Target, an SH2 domain-containing protein from eels (Anguilliformes): MFHSIYYGKISREETERLLEKYGMEGSFLARDSESVPGAFCLCVRRASFVHTYRIYWCAEGWSIKTSPEVKMQSFETLDKLIDCCRRGASDKMAALLHPLDRRALPQAGPNKELSYMEM

Starting binder, a nanobody: EVQLVESGGGLVQPGGSLRLSCAASGRTSSITLMGWFRQAPGKGRELVASIVTSSGSTYYPDSVEGRFTISRDNAKRMVYLQMNSLRAEDTAVYYCAARGAVSGSSYKNYWGQGTQVTVSS

The two are predicted to dock like this:
Amino acid sequence: MFHSIYYGKISREETERLLEKYGMEGSFLARDSESVPGAFCLCVRRASFVHTYRIYWCAEGWSIKTSPEVKMQSFETLDKLIDCCRRGASDKMAALLHPLDRRALPQAGPNKELSYMEM
Amino acid sequence: EVQLVESGGGLVQPGGSLRLSCAASGRTSSITLMGWFRQAPGKGRELVASIVTSSGSTYYPDSVEGRFTISRDNAKRMVYLQMNSLRAEDTAVYYCAARGAVSGSSYKNYWGQGTQVTVSS
Repeated sequence: MFHSIYYGKISREETERLLEKYGMEGSFLARDSESVPGAFCLCVRRASFVHTYRIYWCAEGWSIKTSPEVKMQSFETLDKLIDCCRRGASDKMAALLHPLDRRALPQAGPNKELSYMEM
Repeated sequence: EVQLVESGGGLVQPGGSLRLSCAASGRTSSITLMGWFRQAPGKGRELVASIVTSSGSTYYPDSVEGRFTISRDNAKRMVYLQMNSLRAEDTAVYYCAARGAVSGSSYKNYWGQGTQVTVSS
């Protein structure tokens, strides 16, 4: 799952454009964090806004912060993190309903170099 | 595989400095992020510095920002942690870590064996 929704190094503005143009309520994608190098951002369209949740590198694998007051939950893999978030295990985040698959978009571009790196 | 070997740990007085080194070998071309974690007695491992291999961008948690500096020598495949103004609470085993992209849209963490840093008066 994570590979198909990971758009690499795209800006917050490009994220909003993609989710508005190609998404619907509950559409989501992941990108690199601009403010925390090495982290990812999980971005979800809800009620005309894009809600952004940062995913951090941690010793157990990956952790996500869903609100300022909730302790971070850790996962061994990004796929497990996404699956858990989709099942609503974190009550403090927008629902992840529709993966915005980058391969289904016109001119799927920014992640081609990452596909080579995964070989 | 990627192998990571740390060096440079030791005993130092409060206010002192140490420089840790991490040599990376093996299939390092997939490595996207390198960093240092530490584990104090009775605690979990926590990130203390990271560096993105493509851009050189760095990240530090508040507990060490301004005191620790991560750097990388691409030619030697080395990562360093300069630790200044050391405090007793910095006492821990320090681990070099790397994050690499692997096939099937997964990431793998690689760990060194650790090097002990002890800060005591």

The site centers on target W57, whose large indole ring meets binder L33, F37, L47, S50, A97, R99 and N109. The binder's CDR2 loop lies against target V36 and P37, its framework covers target C58 and A59, and its CDR3 reaches target H3, F40, W62 and L78. Numbering is sequential along each chain and follows no antibody scheme.

All structures and effects on binding are computational judgments of a predicted interface, not measurements. Each mutant is made from and compared with the parent, the best design so far.

## S57Y and T58D

What happens when CDR2 takes S57Y and T58D together?

Predicted affinity falls sharply, and the starting design remains the parent. Binder S57 rests on target P37 and binder T58 grazes it, but the mutant cannot be placed reliably on the target. A bulky ring or a negative charge may be unwelcome beside this nonpolar proline, though the two effects cannot be separated.

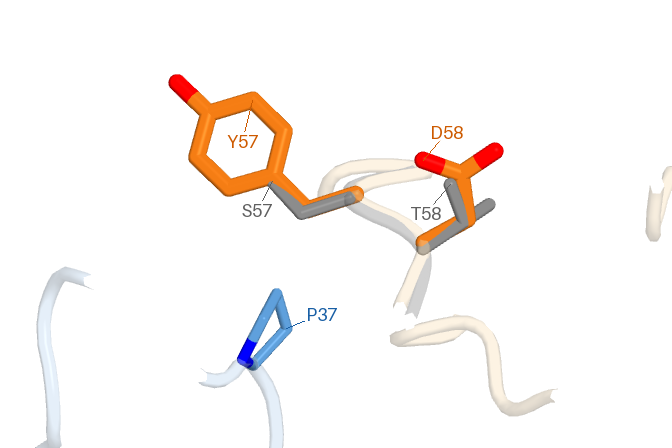
S57Y and T58D beside target P37, with old side chains in gray, new ones in orange and target residues in blue. Throughout, dashed lines are the polar contacts of just the one model drawn; only those that persist from model to model count as bonds in the text.

## L33W and S105T

How does the binder fare with L33W in CDR1 and S105T in CDR3?

It is expected to be a much weaker binder, so neither change is kept. In the parent, L33 lies against target G38 and W57, and S105 against target H3. The mutant has no dependable binding geometry. Tryptophan may be too large for the space beside target W57, although threonine's added methyl could also contribute.

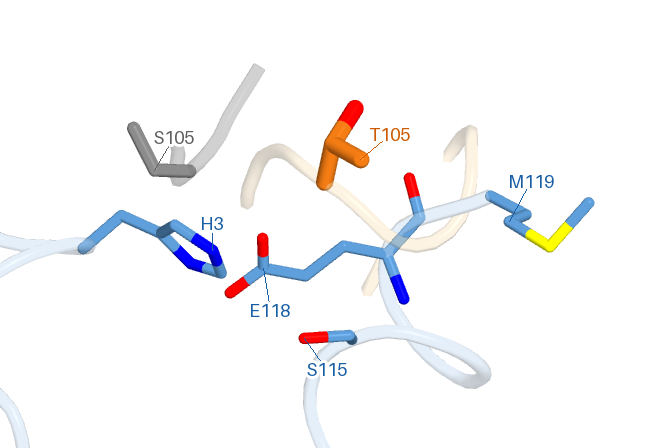
S105T near target H3, S115, E118 and M119, with the mutant laid onto the parent's pose.

## S103A, Y107I and N109R

What do S103A, Y107I and N109R, all in CDR3, do to binding?

They are expected to hurt, and the parent stays. Binder N109 packs against target W57 and hydrogen-bonds to it, whereas arginine only brushes that region. Binder I107 still meets target F40, W62 and L78, while A103 gives up a faint touch on target M119.

Elsewhere, binder S50 leaves target W57 and binder S105 leaves target H3. New packing, of binder R99 on target G38 and binder V102 on target F2 and Y6, does not compensate. The loosened hold on target W57 is a plausible cause.

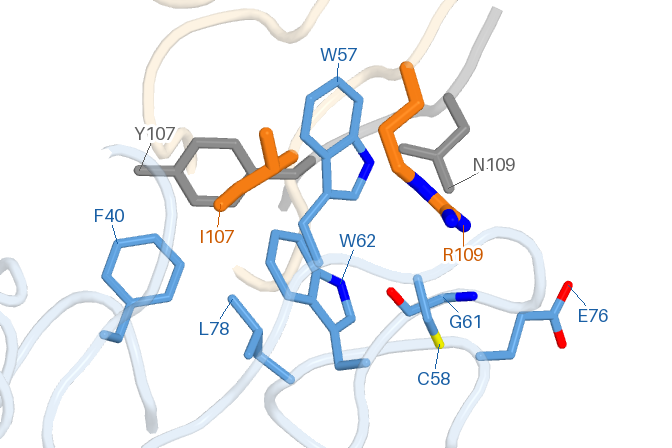
Y107I and N109R among target F40, W57, C58, G61, W62, E76 and L78.

## L33I, G35D and Y59T

What follows from L33I and G35D in CDR1, combined with Y59T in CDR2?

Predicted affinity drops steeply, and the mutant is set aside. In the parent, L33 contacts target G38 and W57, G35 just reaches target W57, and Y59 covers target V36. No trustworthy complex emerges for the mutant. Aspartate may push a charge against the indole, threonine has less reach than tyrosine, and isoleucine branches differently from leucine. Any of these could matter.

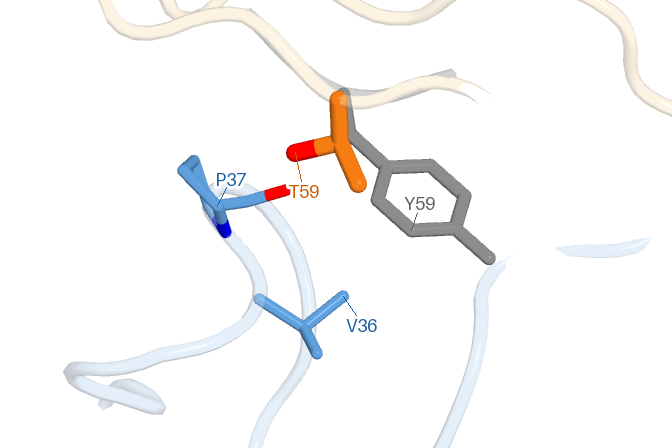
Y59T near target V36 and P37, with the mutant superimposed on the parent's pose.

## G35S and V52Q

How does G35S in CDR1 with V52Q in CDR2 compare with the parent?

This pair is expected to hurt badly and is dropped. Binder G35 skims target W57 and binder V52 sits on target P37, but the mutant's position is uncertain. Even serine may crowd the indole, or a long, polar glutamine may suit the proline less well than a compact valine.

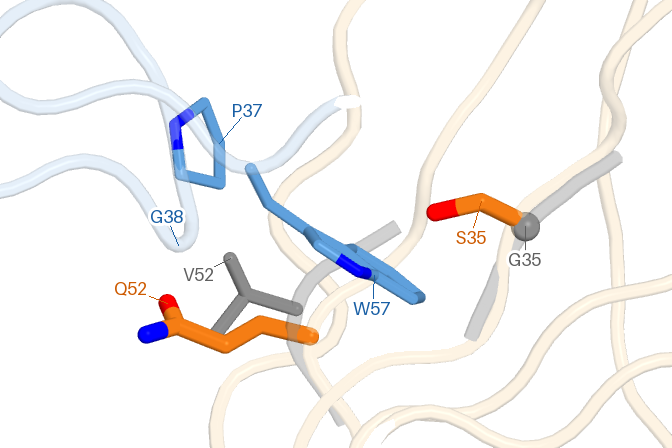
V52Q and G35S with target P37, G38 and W57.

## R99L and A101R

What is the effect of R99L and A101R in CDR3?

Predicted affinity rises, and this mutant becomes the parent. Binder L99 keeps arginine's packing on target W57 and W62, though the hydrogen bond to the backbone of target G38 goes. Binder position 101 has no lasting contact before or after. A nonpolar leucine probably suits these aromatic rings better than a charged side chain, but an indirect contribution from A101R remains possible.

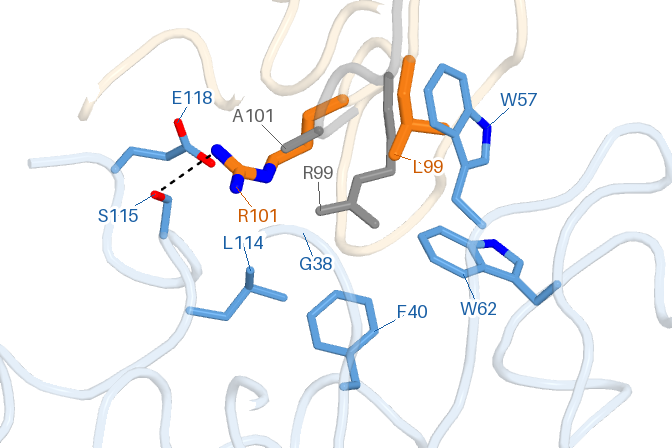
R99L and A101R with target G38, F40, W57, W62, L114, S115 and E118.

## G35P and T58D

How does this parent respond to G35P in CDR1 and T58D in CDR2?

The mutant is expected to bind far more weakly and is discarded. Binder G35 and T58 only graze target W57 and P37, respectively, yet replacing them leaves no reliable pose. Proline restricts the backbone and removes its amide hydrogen, which may distort the binder beneath the indole. T58D has now appeared twice with a large predicted loss, so it is also suspect.

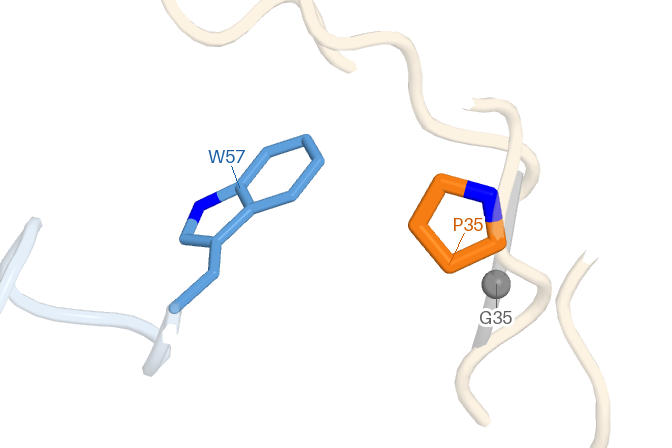
G35P next to target W57.

## L33F and S105A

What comes of pairing L33F in CDR1 with S105A in CDR3?

Predicted affinity falls a long way, leaving the parent in place. Binder L33 packs against target G38 and W57, and binder S105 against target H3, but the mutant is too uncertainly placed to show new contacts. As with L33W, an aromatic ring may fit poorly here. Both mutants also alter binder S105, however, so the blame is unsettled.

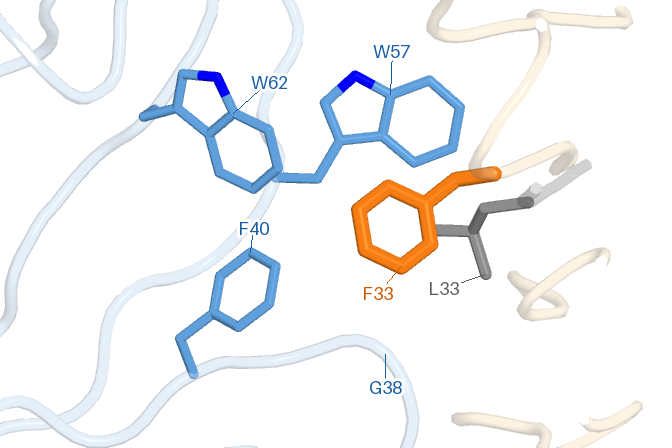
L33F with target G38, F40, W57 and W62.

## S57G, G100Y and G104V

What happens with S57G in CDR2 plus G100Y and G104V in CDR3?

Together they are expected to help, and all three pass into the new parent. Binder V104 packs on target H3, where glycine had no steady contact. Binder G57 keeps only a light touch on target P37, and binder position 100 still makes no regular contact. Binder Y59 also gains target Y56, and binder S105 gains target F2. Valine's surface against the histidine ring may explain the gain, but so might this wider adjustment.

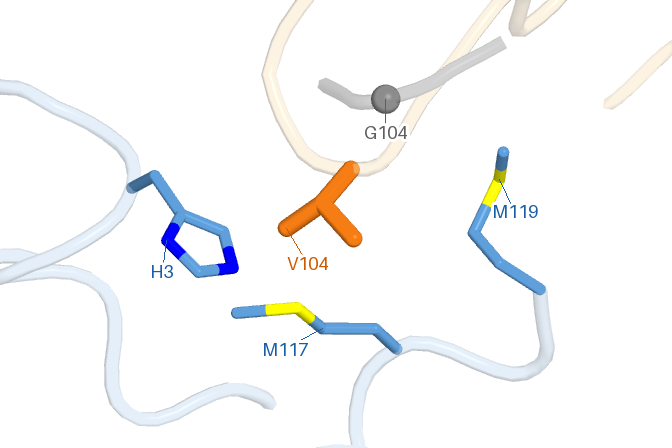
G104V near target H3, M117 and M119, with the old binder laid onto the new pose.

## M34L and V104I

Where do M34L in CDR1 and V104I in CDR3 leave the binder?

Predicted affinity is about the same, so the parent is retained. Binder residue 34 skims target W57 as either methionine or leucine. Binder I104 keeps target H3 and extends to target Y6 and M117, which suggests that extra contact need not bring extra predicted affinity.

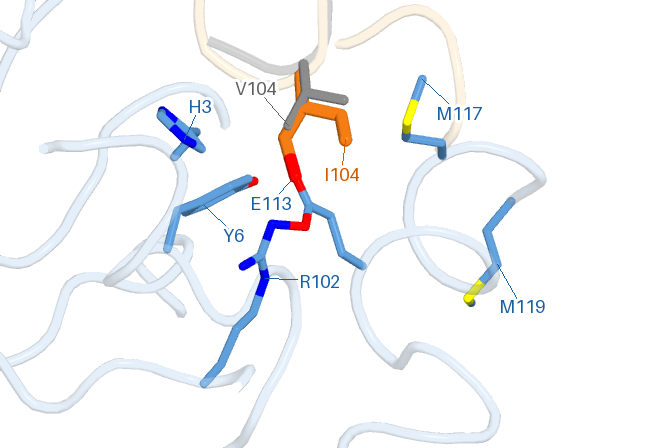
V104I among target H3, Y6, R102, E113, M117 and M119.

## L33Y and V52I

What do L33Y in CDR1 and V52I in CDR2 do together?

They are expected to hurt greatly and are not kept. Binder Y33 retains leucine's contacts with target G38 and W57, adds target P37, and hydrogen-bonds to the G38 backbone. Binder I52 stays on target P37, while binder Y59 loses target Y56. These contacts hardly explain so large a fall, though the bigger side chains may crowd the target loop.

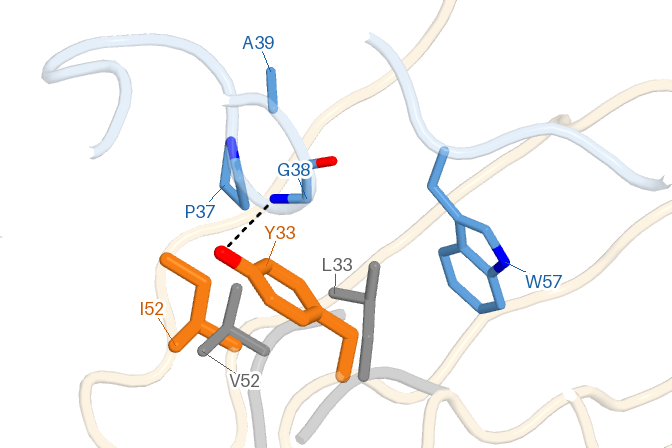
L33Y and V52I with target P37, G38, A39 and W57.

## Y59M, L99V and V104I

How does a mutant with Y59M in CDR2 and L99V and V104I in CDR3 fare?

It is expected to be a weaker binder, and the parent stands. Binder M59 holds target V36 but loses target Y56, and the shorter binder V99 holds target W57 but loses target W62. Binder I104 still meets target H3. Since V104I was tolerated alongside M34L, the lost aromatic contacts are the likelier cause.

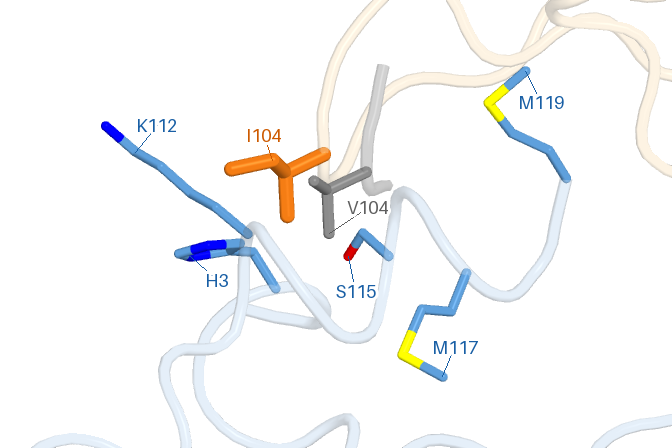
V104I with target H3, K112, S115, M117 and M119.

## L33D, V104P and Y107F

What results from L33D in CDR1 with V104P and Y107F in CDR3?

Predicted affinity falls, and none of the changes carries forward. Binder D33 keeps target W57 but no longer packs on target G38, and binder L47 loses target W57. Binder P104 still meets target H3, and binder F107 still covers target F40, W62 and L78. A short, charged aspartate beside the indole may be costly, although proline's rigidity or the missing tyrosine hydroxyl could also matter.

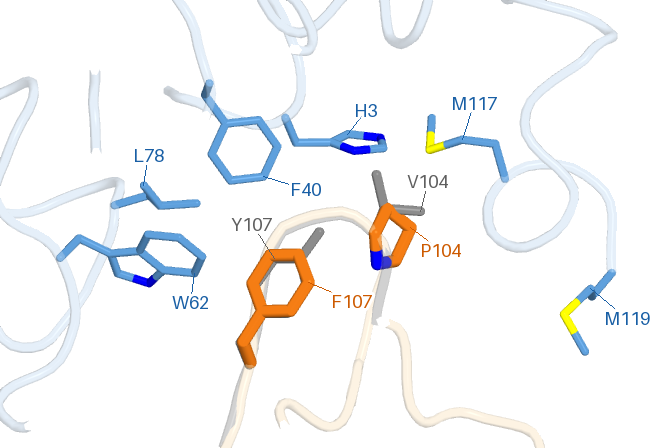
Y107F and V104P with target H3, F40, W62, L78, M117 and M119.

## V52W and A98F

How do V52W in CDR2 and A98F in CDR3 affect binding?

A much weaker binder is predicted, so the parent is unchanged. Binder W52 spreads from target P37 onto V36 and G38, and binder L33 gains target P37. Binder F98, like alanine, scarcely reaches target W57. The contacts alone do not account for the loss, but the large rings may strain the binder's own packing.

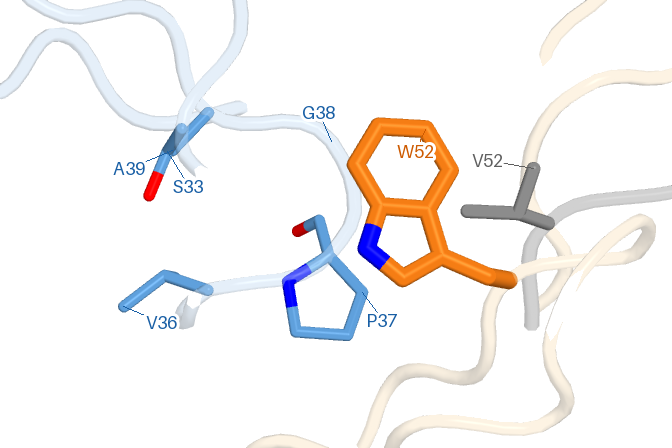
V52W against target S33, V36, P37, G38 and A39.

## L33Q and S105G

What happens when L33Q in CDR1 accompanies S105G in CDR3?

Predicted affinity rises, making this mutant the parent. Binder Q33 preserves the packing on target G38 and W57 and adds a hydrogen bond to the G38 backbone. Binder G105 gives up serine's packing on target F2 and H3, only brushing target F2 and L78. Binder V104 gains target E118, while binder L47 loses target W57.

Tyrosine at binder position 33 also bonded to that backbone, in a mutant that fared poorly, so glutamine's advantage may be supplying the bond without a bulky ring. Glycine's flexibility may contribute too.

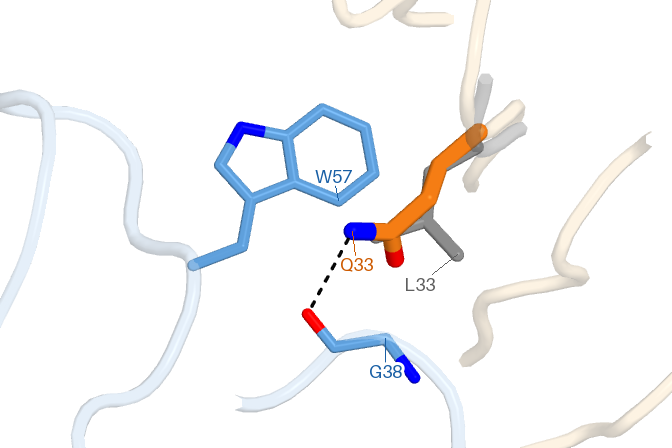
L33Q beside target G38 and W57.

## S55N and V104I

What is the effect of S55N in CDR2 together with V104I in CDR3?

Predicted affinity holds roughly level, and neither change is adopted. Binder position 55 has no steady target contact in either form. Binder I104 stays on target H3 and trades target E118 for Y6, again suggesting that the extra carbon offers little.

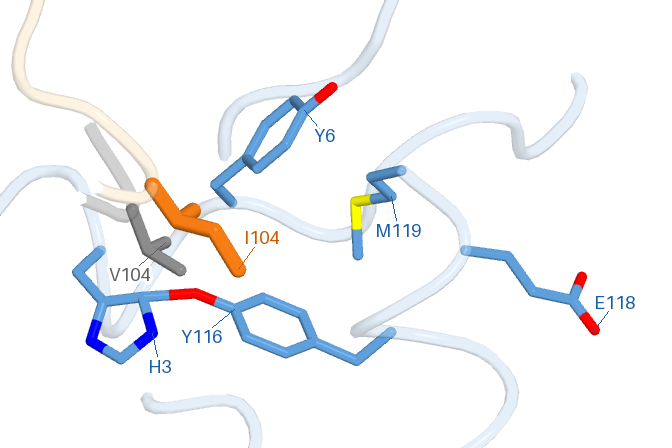
V104I with target H3, Y6, Y116, E118 and M119.

## The resulting design

The best design carries L33Q, S57G, R99L, G100Y, A101R, G104V and S105G. Its interface is confidently modelled, and it is expected to be a far stronger binder than the starting nanobody.

Its sequence: EVQLVESGGGLVQPGGSLRLSCAASGRTSSITQMGWFRQAPGKGRELVASIVTSSGGTYYPDSVEGRFTISRDNAKRMVYLQMNSLRAEDTAVYYCAALYRVSVGSYKNYWGQGTQVTVSS

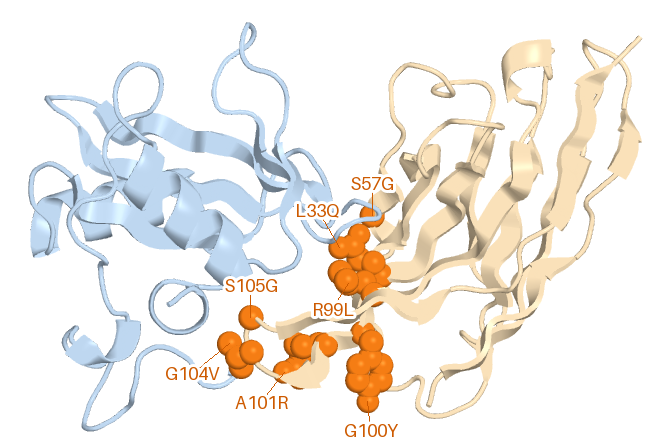
The whole final complex, with the target in pale blue, the binder in pale orange and side chains that differ from the start as orange spheres.

The predictions favor an uncharged, largely nonpolar enclosure for target W57. Binder F37, S50 and A97 line it, leucine at 99 spans target W57 and W62, and slender amides provide the hydrogen bonds: binder Q33 to the backbone of target G38, and binder N109 to target W57 and the backbone of target A59. Binder R45 and W111 also pack on that alanine.

Around this center, they favor a compact binder V52 on target P37, an aromatic binder Y59 across target V36 and Y56, and binder Y107 on the hydrophobic patch of target F40, W62 and L78. Valine or isoleucine at binder position 104 appears to serve about equally against target H3.

Because the changes came in groups, what to avoid is an inference. On the binder, the predictions argue against aromatic rings or aspartate at 33, replacing G35, enlarging V52, aspartate at 58, shortening Y59 or L99, and arginine at 109. They favor side chains that fit closely around target W57 and the V36 to G38 loop over larger ones that merely touch more of the target.